An arginine on a strand of the target, ribosomal protein bS16 from Pseudothermotoga lettingae, meets two glutamates of the starting antibody Fv, one from VH and one from VL. Around it lie aromatic side chains, a methionine and several charged loops. All structures and binding outcomes here are computed, and none has been measured.

Target sequence: MVRIRLTRMGKRHMPFYRIVVVDSRKRRDGAYIESLGYYNPLRKPAEIKVNVERAVEWILKGAQPSETAANILSKAGVLAKVHEMKYGKREKSDEGVS

Starting design: VH: QVQLQESGPGLVKPSETLSLTCTVSGFSSSVSEDHWVRQAPGKGLEWLGVIISAEAIDYNTPFTSRLTISVDTSKNQFSLKLSSVTAADTAVYYCARLGGTPEYHWGQGTLVTVSS VL: EIVLTQSPDFQSVTPKEKVTITCRASQSVRGYLHWYQQKPDQSPKLLIKHASELLSGIPSRFSGSGSGTDFTLTINSLEAEDAATYYCQQEKDLPLTFGQGTKLEIK

Modelled complex:
């Protein structure tokens, strides 16, 4: 199972998180597959930096975000983009038909 | 693709401040960490610090009192200042974009000599 | 701080031979270990990330293995252009640290 989750960066003066893709079944002591971005909860508002295109690709291939990761990815527009690519841009597009 | 290029003076006098800038180009989308690494002549690689954002910076312990790393997002640049230099600070200085993406990118390096 | 110790420091090698370089970490870095090649007057070039993932464009004669504290870089059939210094680097914890380097020369 491929998951998207947060992992803490560093241990001292860096209370930041990477948003990472992992294989939860194969990597008992391994590294993440790919880092998708960064989350800093200490900023107001919280700082979110996400490679939206890569995150969308992983989710479309079946990656499962944790509850926390899903919330962050939603705020970054990733989940909206996934929905658009699955179902098209129909209901939200007030296509300027006049 | 992403390219990094160091710039700054190649000669610095003892006790003065070494100042370098890294210019990042060829970027399409980035979520990455920007680092400074140096290498004294004939020696190994030494990590100096990382900047992720203006408020997310970490320095290697020996350098915490002398080193400042900063970013200018409007110019796609990040910079290094190392104060009170000595001959021991003579090295090739590299900027690097590490982590985040599948590929890691290093600048070509710039030699800085500390000499009277 | 995680110390990385490489072995050997230096090796003179005949072309076509197999070369093995080891990297030992002072504490577990899990799979967060990278291998770089550096030729004279050039920046480091990433060969292998996360212990065993060969980067695109790197010849298949290079491979990496290990996890935790013990890691190995292997060059299965050495070519002349492989003469360089090789470094391991851990990305488990800050500060990032490098091994002291292994210099390979051709006999």
């Amino acid at each position: 199972m491929v998951r998207i989750r947060l992992t803490r960066m560093g241990k001292r003066h860096m209370p930041f998180y990477r948003i990472v893709v992992v294989d939860s079944r194969k990597r008992r002591d391994g590294a993440y597959i790919e880092s998708l971005g960064y989350y800093n909860p200490l900023r107001k508002p919280a700082e979110i930096k996400v490679n939206v295109e890569r995150a969308v690709e992983w989710i479309l291939k079946g990656a499962q975000p944790s509850e926390t990761a899903a919330n962050i990815l939603s705020k970054a527009g990733v989940l909206a983009k996934v929905h658009e690519m699955k179902y098209g841009k129909r209901e939200k597009s007030d296509e300027g038909v006049s | 693709q992403v390219q990094l290029q160091e710039s700054g003076p190649g000669l610095v006098k003892p006790s003065e401040t070494l100042s370098l800038t890294c210019t990042v180009s060829g970027f399409s989308s980035s979520v990455s960490e920007d680092h400074w690494v140096r290498q004294a002549p004939g020696k190994g690689l030494e990590w100096l610090g990382v900047i992720i954002s203006a408020e997310a910076i970490d320095y290697n312990t020996p350098f915490t009192s002398r080193l400042t790393i900063s970013v200018d997002t409007s110019k796609n640049q990040f910079s290094l200042k190392l104060s009170s230099v000595t001959a021991a600070d003579t090295a090739v200085y590299y900027c690097a974009r590490l982590g985040g993406t599948p590929e890691y990118h290093w600048g070509q390096g710039t030699l800085v000599t500390v000499s009277s | 701080e995680i110390v990385l110790t490489q072995s050997p420091d230096f090796q003179s090698v005949t072309p076509k031979e197999k070369v093995t370089i080891t990297c030992r970490a002072s504490q577990s870095v899990r799979g967060y270990l990278h291998w770089y090649q550096q030729k004279p007057d050039q920046s480091p070039k990433l060969l292998i990330k996360h212990a065993s993932e060969l980067l695109s464009g790197i010849p298949s004669r290079f491979s990496g293995s290990g996890s935790g504290t013990d890691f190995t870089l292997t060059i299965n059939s050495l070519e002349a252009e492989d003469a360089a210094t090789y470094y391991c680097q851990q990305e488990k914890d800050l500060p990032l640290t490098f091994g002291q380097g292994t210099k390979l020369e051709i006999k």

Numbering runs sequentially along each chain, and binder residues carry the prefix VH or VL. Each variant is compared with the parent sequence, the best design so far.

## Variant 1: VL S52D and D93N

Neither VL S52 nor VL D93 holds a steady target contact. If the parent sequence acquires S52D and D93N, which way does predicted binding move? Probably nowhere.

The new residues also stay free of the target, which may explain why moving a negative charge between them matters little.

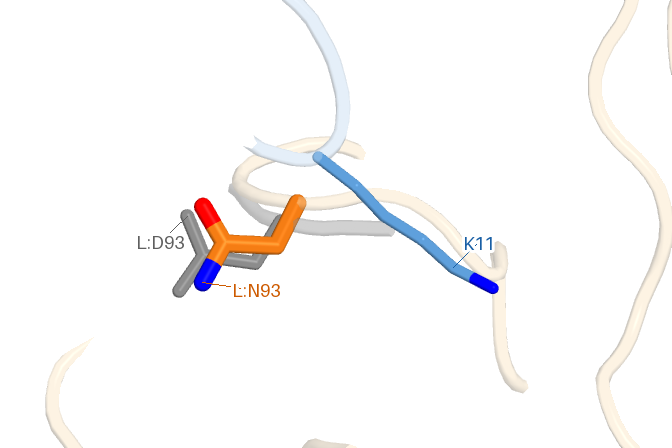
VL D93N is shown near target K11, with the old side chain gray, the new one orange and the target blue. Dashes in these pictures mark polar contacts in a single prediction; the text follows the consensus of the predictions, so the two can differ.

## Variant 2: VL R30E and D93G

VL R30 rests against target D29 and hydrogen bonds to the target G30 backbone, while VL D93 is free. Would the R30E and D93G variant bind more weakly or more strongly? Probably neither; the prediction is roughly equal.

VL E30 only grazes those residues. The arginine's contacts seem dispensable, or new hydrogen bonds elsewhere compensate.

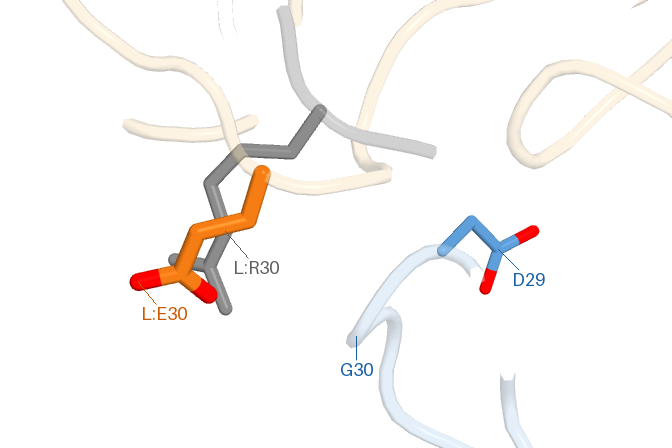
VL R30E is shown beside target D29 and G30.

## Variant 3: VH I52E and VL G31L

VH I52 lies against target M9 and Y38, and VL G31 shares a backbone hydrogen bond with target D29. Is I52E with G31L an upgrade? No, it is a large predicted downgrade.

The complex cannot be modelled reliably. A charge on a hydrophobic patch could be costly, as could bulk where backbones meet, but the two effects cannot be separated.

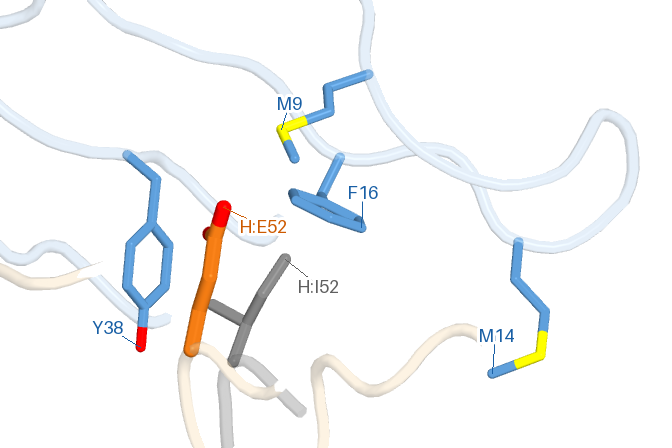
VH I52E is shown with target M9, M14, F16 and Y38.

## Variant 4: VH E33D and VL D93G

VH E33 forms a salt bridge with target R18, and VL D93 has no steady partner. With E33D and D93G, where does predicted binding go? Downward, most likely.

No dependable binding geometry emerges. Since VL D93G is tolerated in variant 2, suspicion falls on VH D33, which keeps the charge but is one carbon shorter.

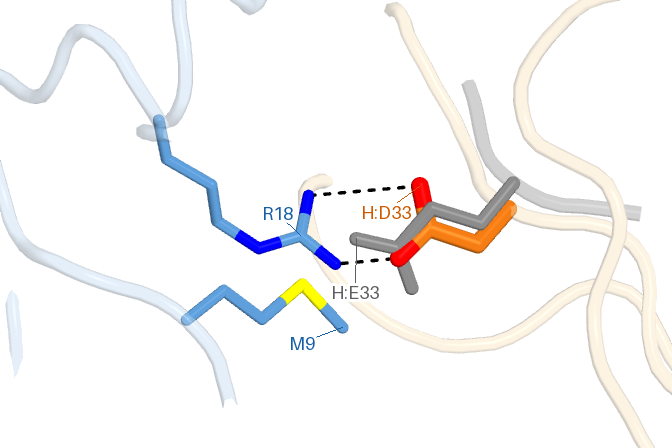
VH E33D is shown with target M9 and R18.

## Variant 5: VH A56F

VH A56, in CDR-H2, touches target F16. Would the A56F variant bind more weakly or more strongly? More strongly, by prediction, and it becomes the parent sequence.

VH F56 meets the same target residue, plausibly offering its ring more nonpolar surface than a methyl group can.

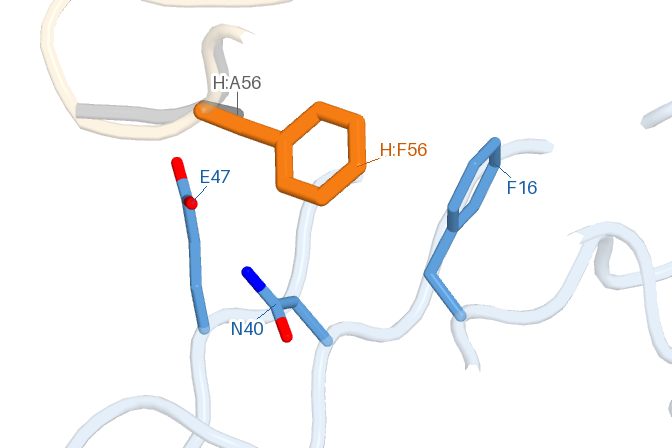
VH A56F is shown with target F16, N40 and E47, with the old binder laid onto the new pose.

## Variant 6: VH E33M

VH E33 pairs with target R18 and now also leans on and hydrogen bonds to target Y38. Is E33M an upgrade? No, it is probably a downgrade in predicted binding.

Methionine settles against target M9, F16 and Y38 but makes neither polar bond. Hydrophobic contact apparently does not repay that loss.

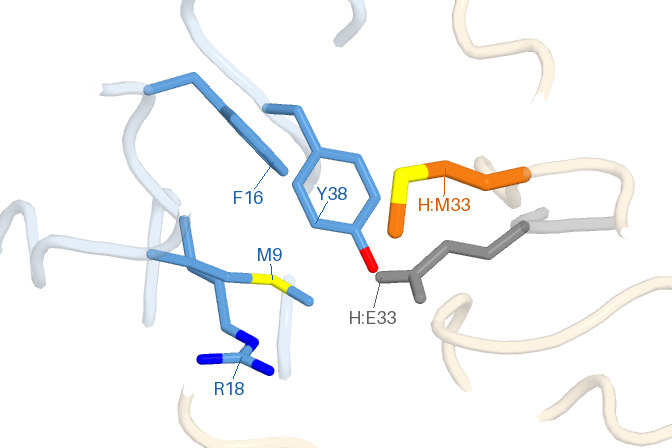
VH E33M is shown with target M9, F16, R18 and Y38.

## Variant 7: VH S32Y and I57T

VH S32 and VH I57 both lack lasting target contacts. If the parent sequence gains S32Y and I57T, which way does predicted binding move? Upward, most likely, and both mutations carry forward.

VH Y32 just brushes target Y38, and VH T57 remains free. Elsewhere, VL Y32 gains a hydrogen bond to the backbone of target Y32. These small changes do not clearly explain the gain or assign it to either mutation.

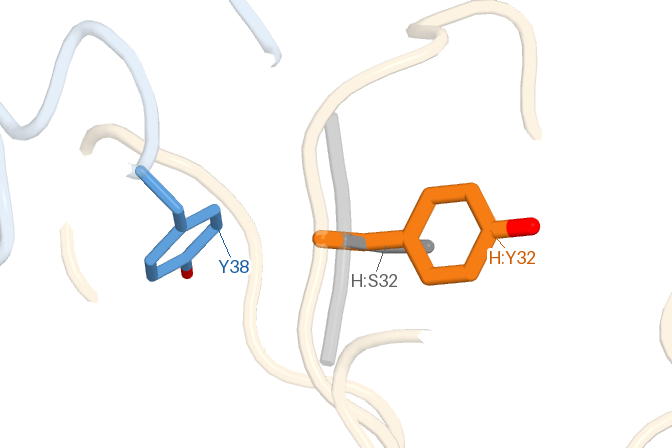
VH S32Y is shown beside target Y38.

## Variant 8: VH F56A and VL E91D

VH F56 sits against target F16, and VL E91 forms a salt bridge with target R18. Would the F56A and E91D variant bind more weakly or more strongly? More strongly, the prediction says, making this the parent sequence.

VH A56 now only skims target E47, and VL D91 hardly reaches target R18. However, target R27 gains a salt bridge with VL E53 and a hydrogen bond with the VL H50 backbone. The smaller side chains may let the Fv settle toward that loop. Because phenylalanine is favored in variant 5, the value of VH position 56 may depend on its surroundings, or the VL mutation may outweigh a loss there.

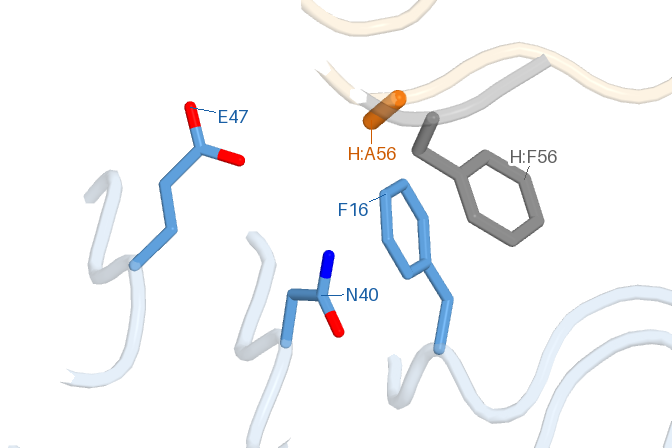
VH F56A is shown with target F16, N40 and E47.

## Variant 9: VH E33A and VL Y32F

VH E33 engages target R18 and Y38. VL Y32 lies on target A31 and Y32 and hydrogen bonds to the target backbone at G30 and Y32. Is E33A with Y32F an upgrade? No, predicted binding falls sharply.

The Fv docks differently, leaving VH A33 without a partner and VL F32 faintly touching target K86. Removing a carboxylate and a hydroxyl together probably releases polar anchors on both chains, though their shares are unknown.

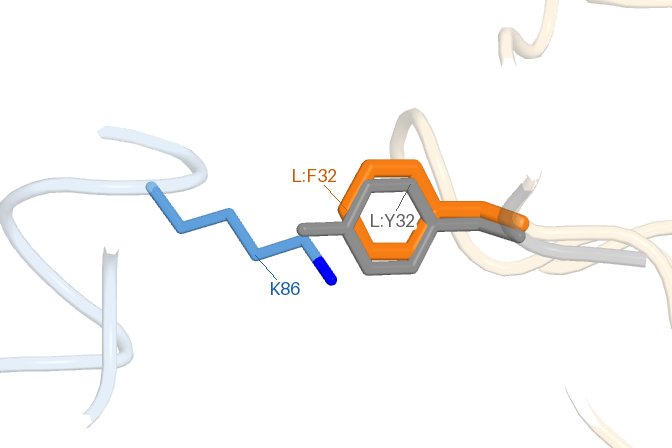
VL Y32F is shown with target K86, with the old binder laid onto the new pose.

## Variant 10: VL K92S

VL K92, in CDR-L3, makes only glancing contact with target R8. Where does predicted binding go with K92S? It most likely stays flat.

Serine grazes the same arginine, suggesting that the lysine's length and charge contribute little.

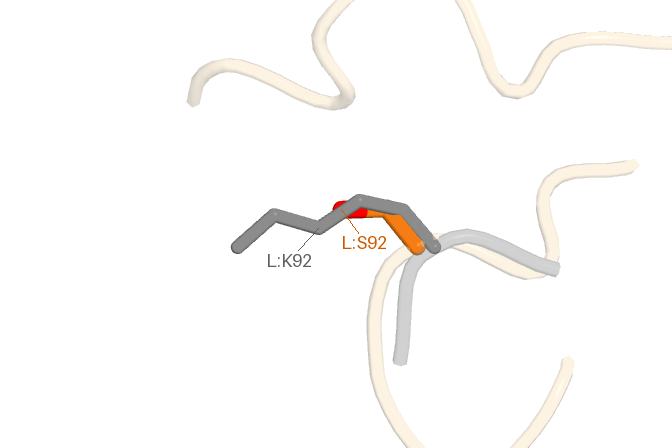
VL K92S is shown with no target residue close enough to draw.

## Variant 11: VH E55G and VL R30E

VH E55 rests on target R43 in a salt bridge, while VL R30 now only brushes target D29 and G30. Would the E55G and R30E variant bind more weakly or more strongly? Probably neither; the two designs are computed to be about equal.

VH G55 loses target contact, and VL E30 stays peripheral. The bridge may be worth little because water competes for exposed charges, or a new hydrogen bond from VH T61 to target K11 may help offset it.

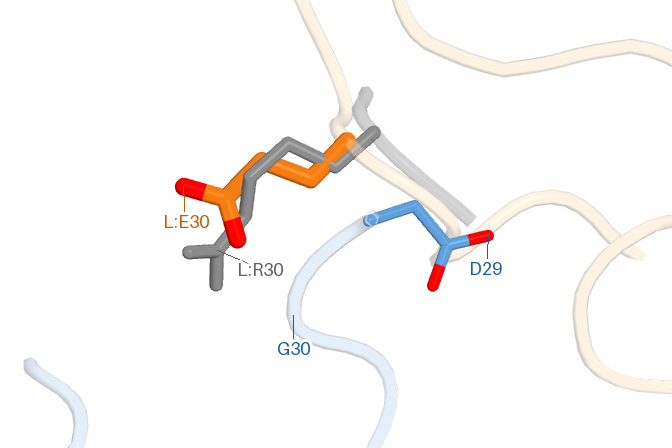
VL R30E is shown with target D29 and G30.

## Variant 12: VH S30G and D58E

VH S30 lightly touches target K49, and VH D58 lies against target H13. Is S30G with D58E an upgrade? No, it is more of a predicted sidegrade.

VH G30 skims target N51, and VH E58 has no steady contact. The contact with target H13 therefore looks optional.

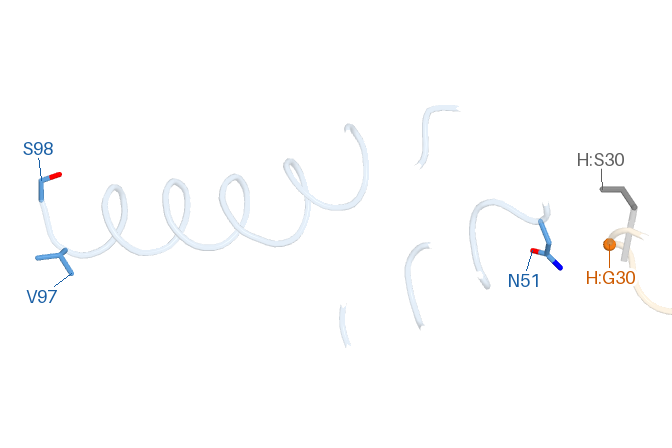
VH S30G is shown with target N51, V97 and S98.

## Variant 13: VH S30R and G100Q

VH S30 grazes target K49, and VH G100, in CDR-H3, makes a backbone-to-backbone hydrogen bond with target S35. If the parent sequence takes on S30R and G100Q, which way does predicted binding move? Downward, most likely.

The VH R30 backbone bonds to target K49, while VH Q100 keeps the backbone bond and adds packing and hydrogen bonds at target S35 and N51. Yet VL Y32 loses its bond to target G30, and VL H50 its packing against target Y32. Local gains on VH may come at the expense of the fit of VL.

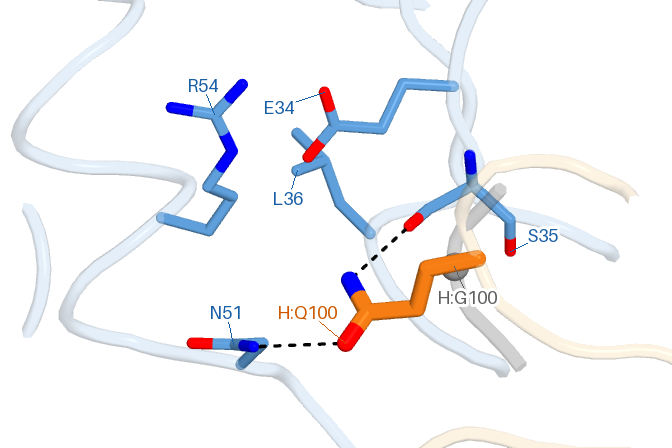
VH G100Q is shown with target E34, S35, L36, N51 and R54.

## Variant 14: VH E55G and VL Y32N

VH E55 pairs with target R43, and VL Y32 holds the target loop from G30 to Y32. Would the E55G and Y32N variant bind more weakly or more strongly? More weakly is the prediction, with some doubt.

VL N32 touches and bonds to target G30 but gives up target A31 and Y32. As VH E55G is tolerated in variant 11, the missing ring is the likelier cause.

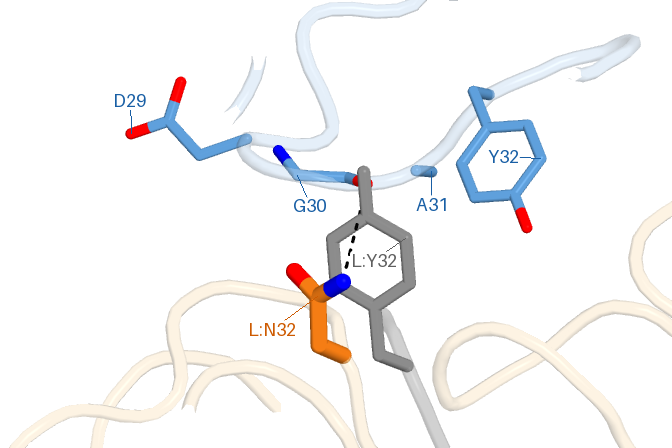
VL Y32N is shown with target D29, G30, A31 and Y32.

## Variant 15: VH I52F and E55G

VH I52 nestles among target M9, F16 and Y38, with a backbone bond to target K49, and VH E55 bridges to target R43. Is I52F with E55G an upgrade? No, it is computed to be a sidegrade.

VH F52 retains target F16 and Y38, while VH G55 only brushes the latter, which gains contacts with VH A54. The patch appears to accept another hydrophobic shape.

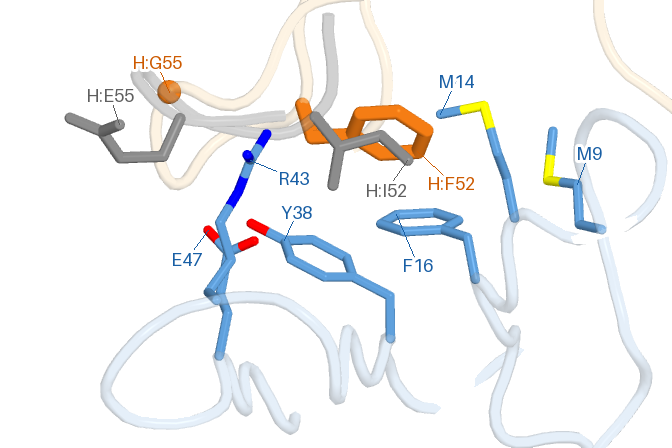
VH I52F and E55G are shown with target M9, M14, F16, Y38, R43 and E47.

## What the target wants from a binder

The best design is variant 8, predicted to bind far better than the start. It carries VH S32Y, VH I57T and VL E91D, with VH position 56 back at alanine.

Final design: VH: QVQLQESGPGLVKPSETLSLTCTVSGFSSSVYEDHWVRQAPGKGLEWLGVIISAEATDYNTPFTSRLTISVDTSKNQFSLKLSSVTAADTAVYYCARLGGTPEYHWGQGTLVTVSS VL: EIVLTQSPDFQSVTPKEKVTITCRASQSVRGYLHWYQQKPDQSPKLLIKHASELLSGIPSRFSGSGSGTDFTLTINSLEAEDAATYYCQQDKDLPLTFGQGTKLEIK

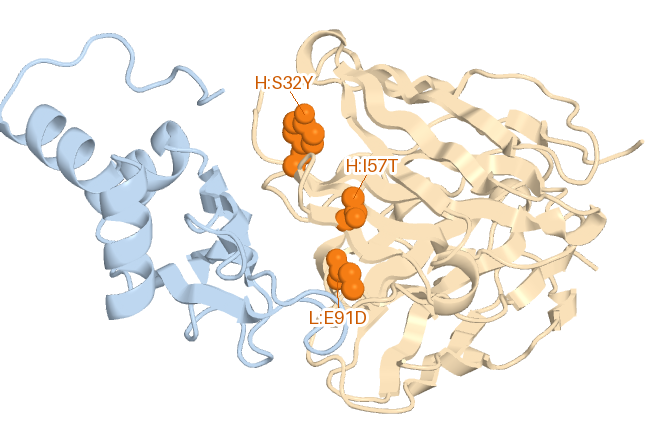
The final complex is shown with the target pale blue, the binder pale orange and side chains that differ from the start as orange spheres.

The predictions favor glutamate at VH 33, where it reaches target R18 and Y38; variants with aspartate, alanine or, less certainly, methionine fare worse. They favor a hydrophobic residue at VH 52 against the patch of target M9, F16 and Y38, and tyrosine at VL 32, whose ring and hydroxyl suit the target loop from G30 to Y32. In the best model, VH V31 adds packing around target Y38, and VL H50 and E53 engage target R27. The three retained mutations arrive in paired changes, so none has an established benefit alone.

The predictions leave freedom at VL 30, 52, 92 and 93 and at VH 55 and 58. They discourage stripping the polar anchors, combining a charge at VH 52 with bulk at VL 31, and enlarging VH 30 and 100 together, even though that adds local contacts.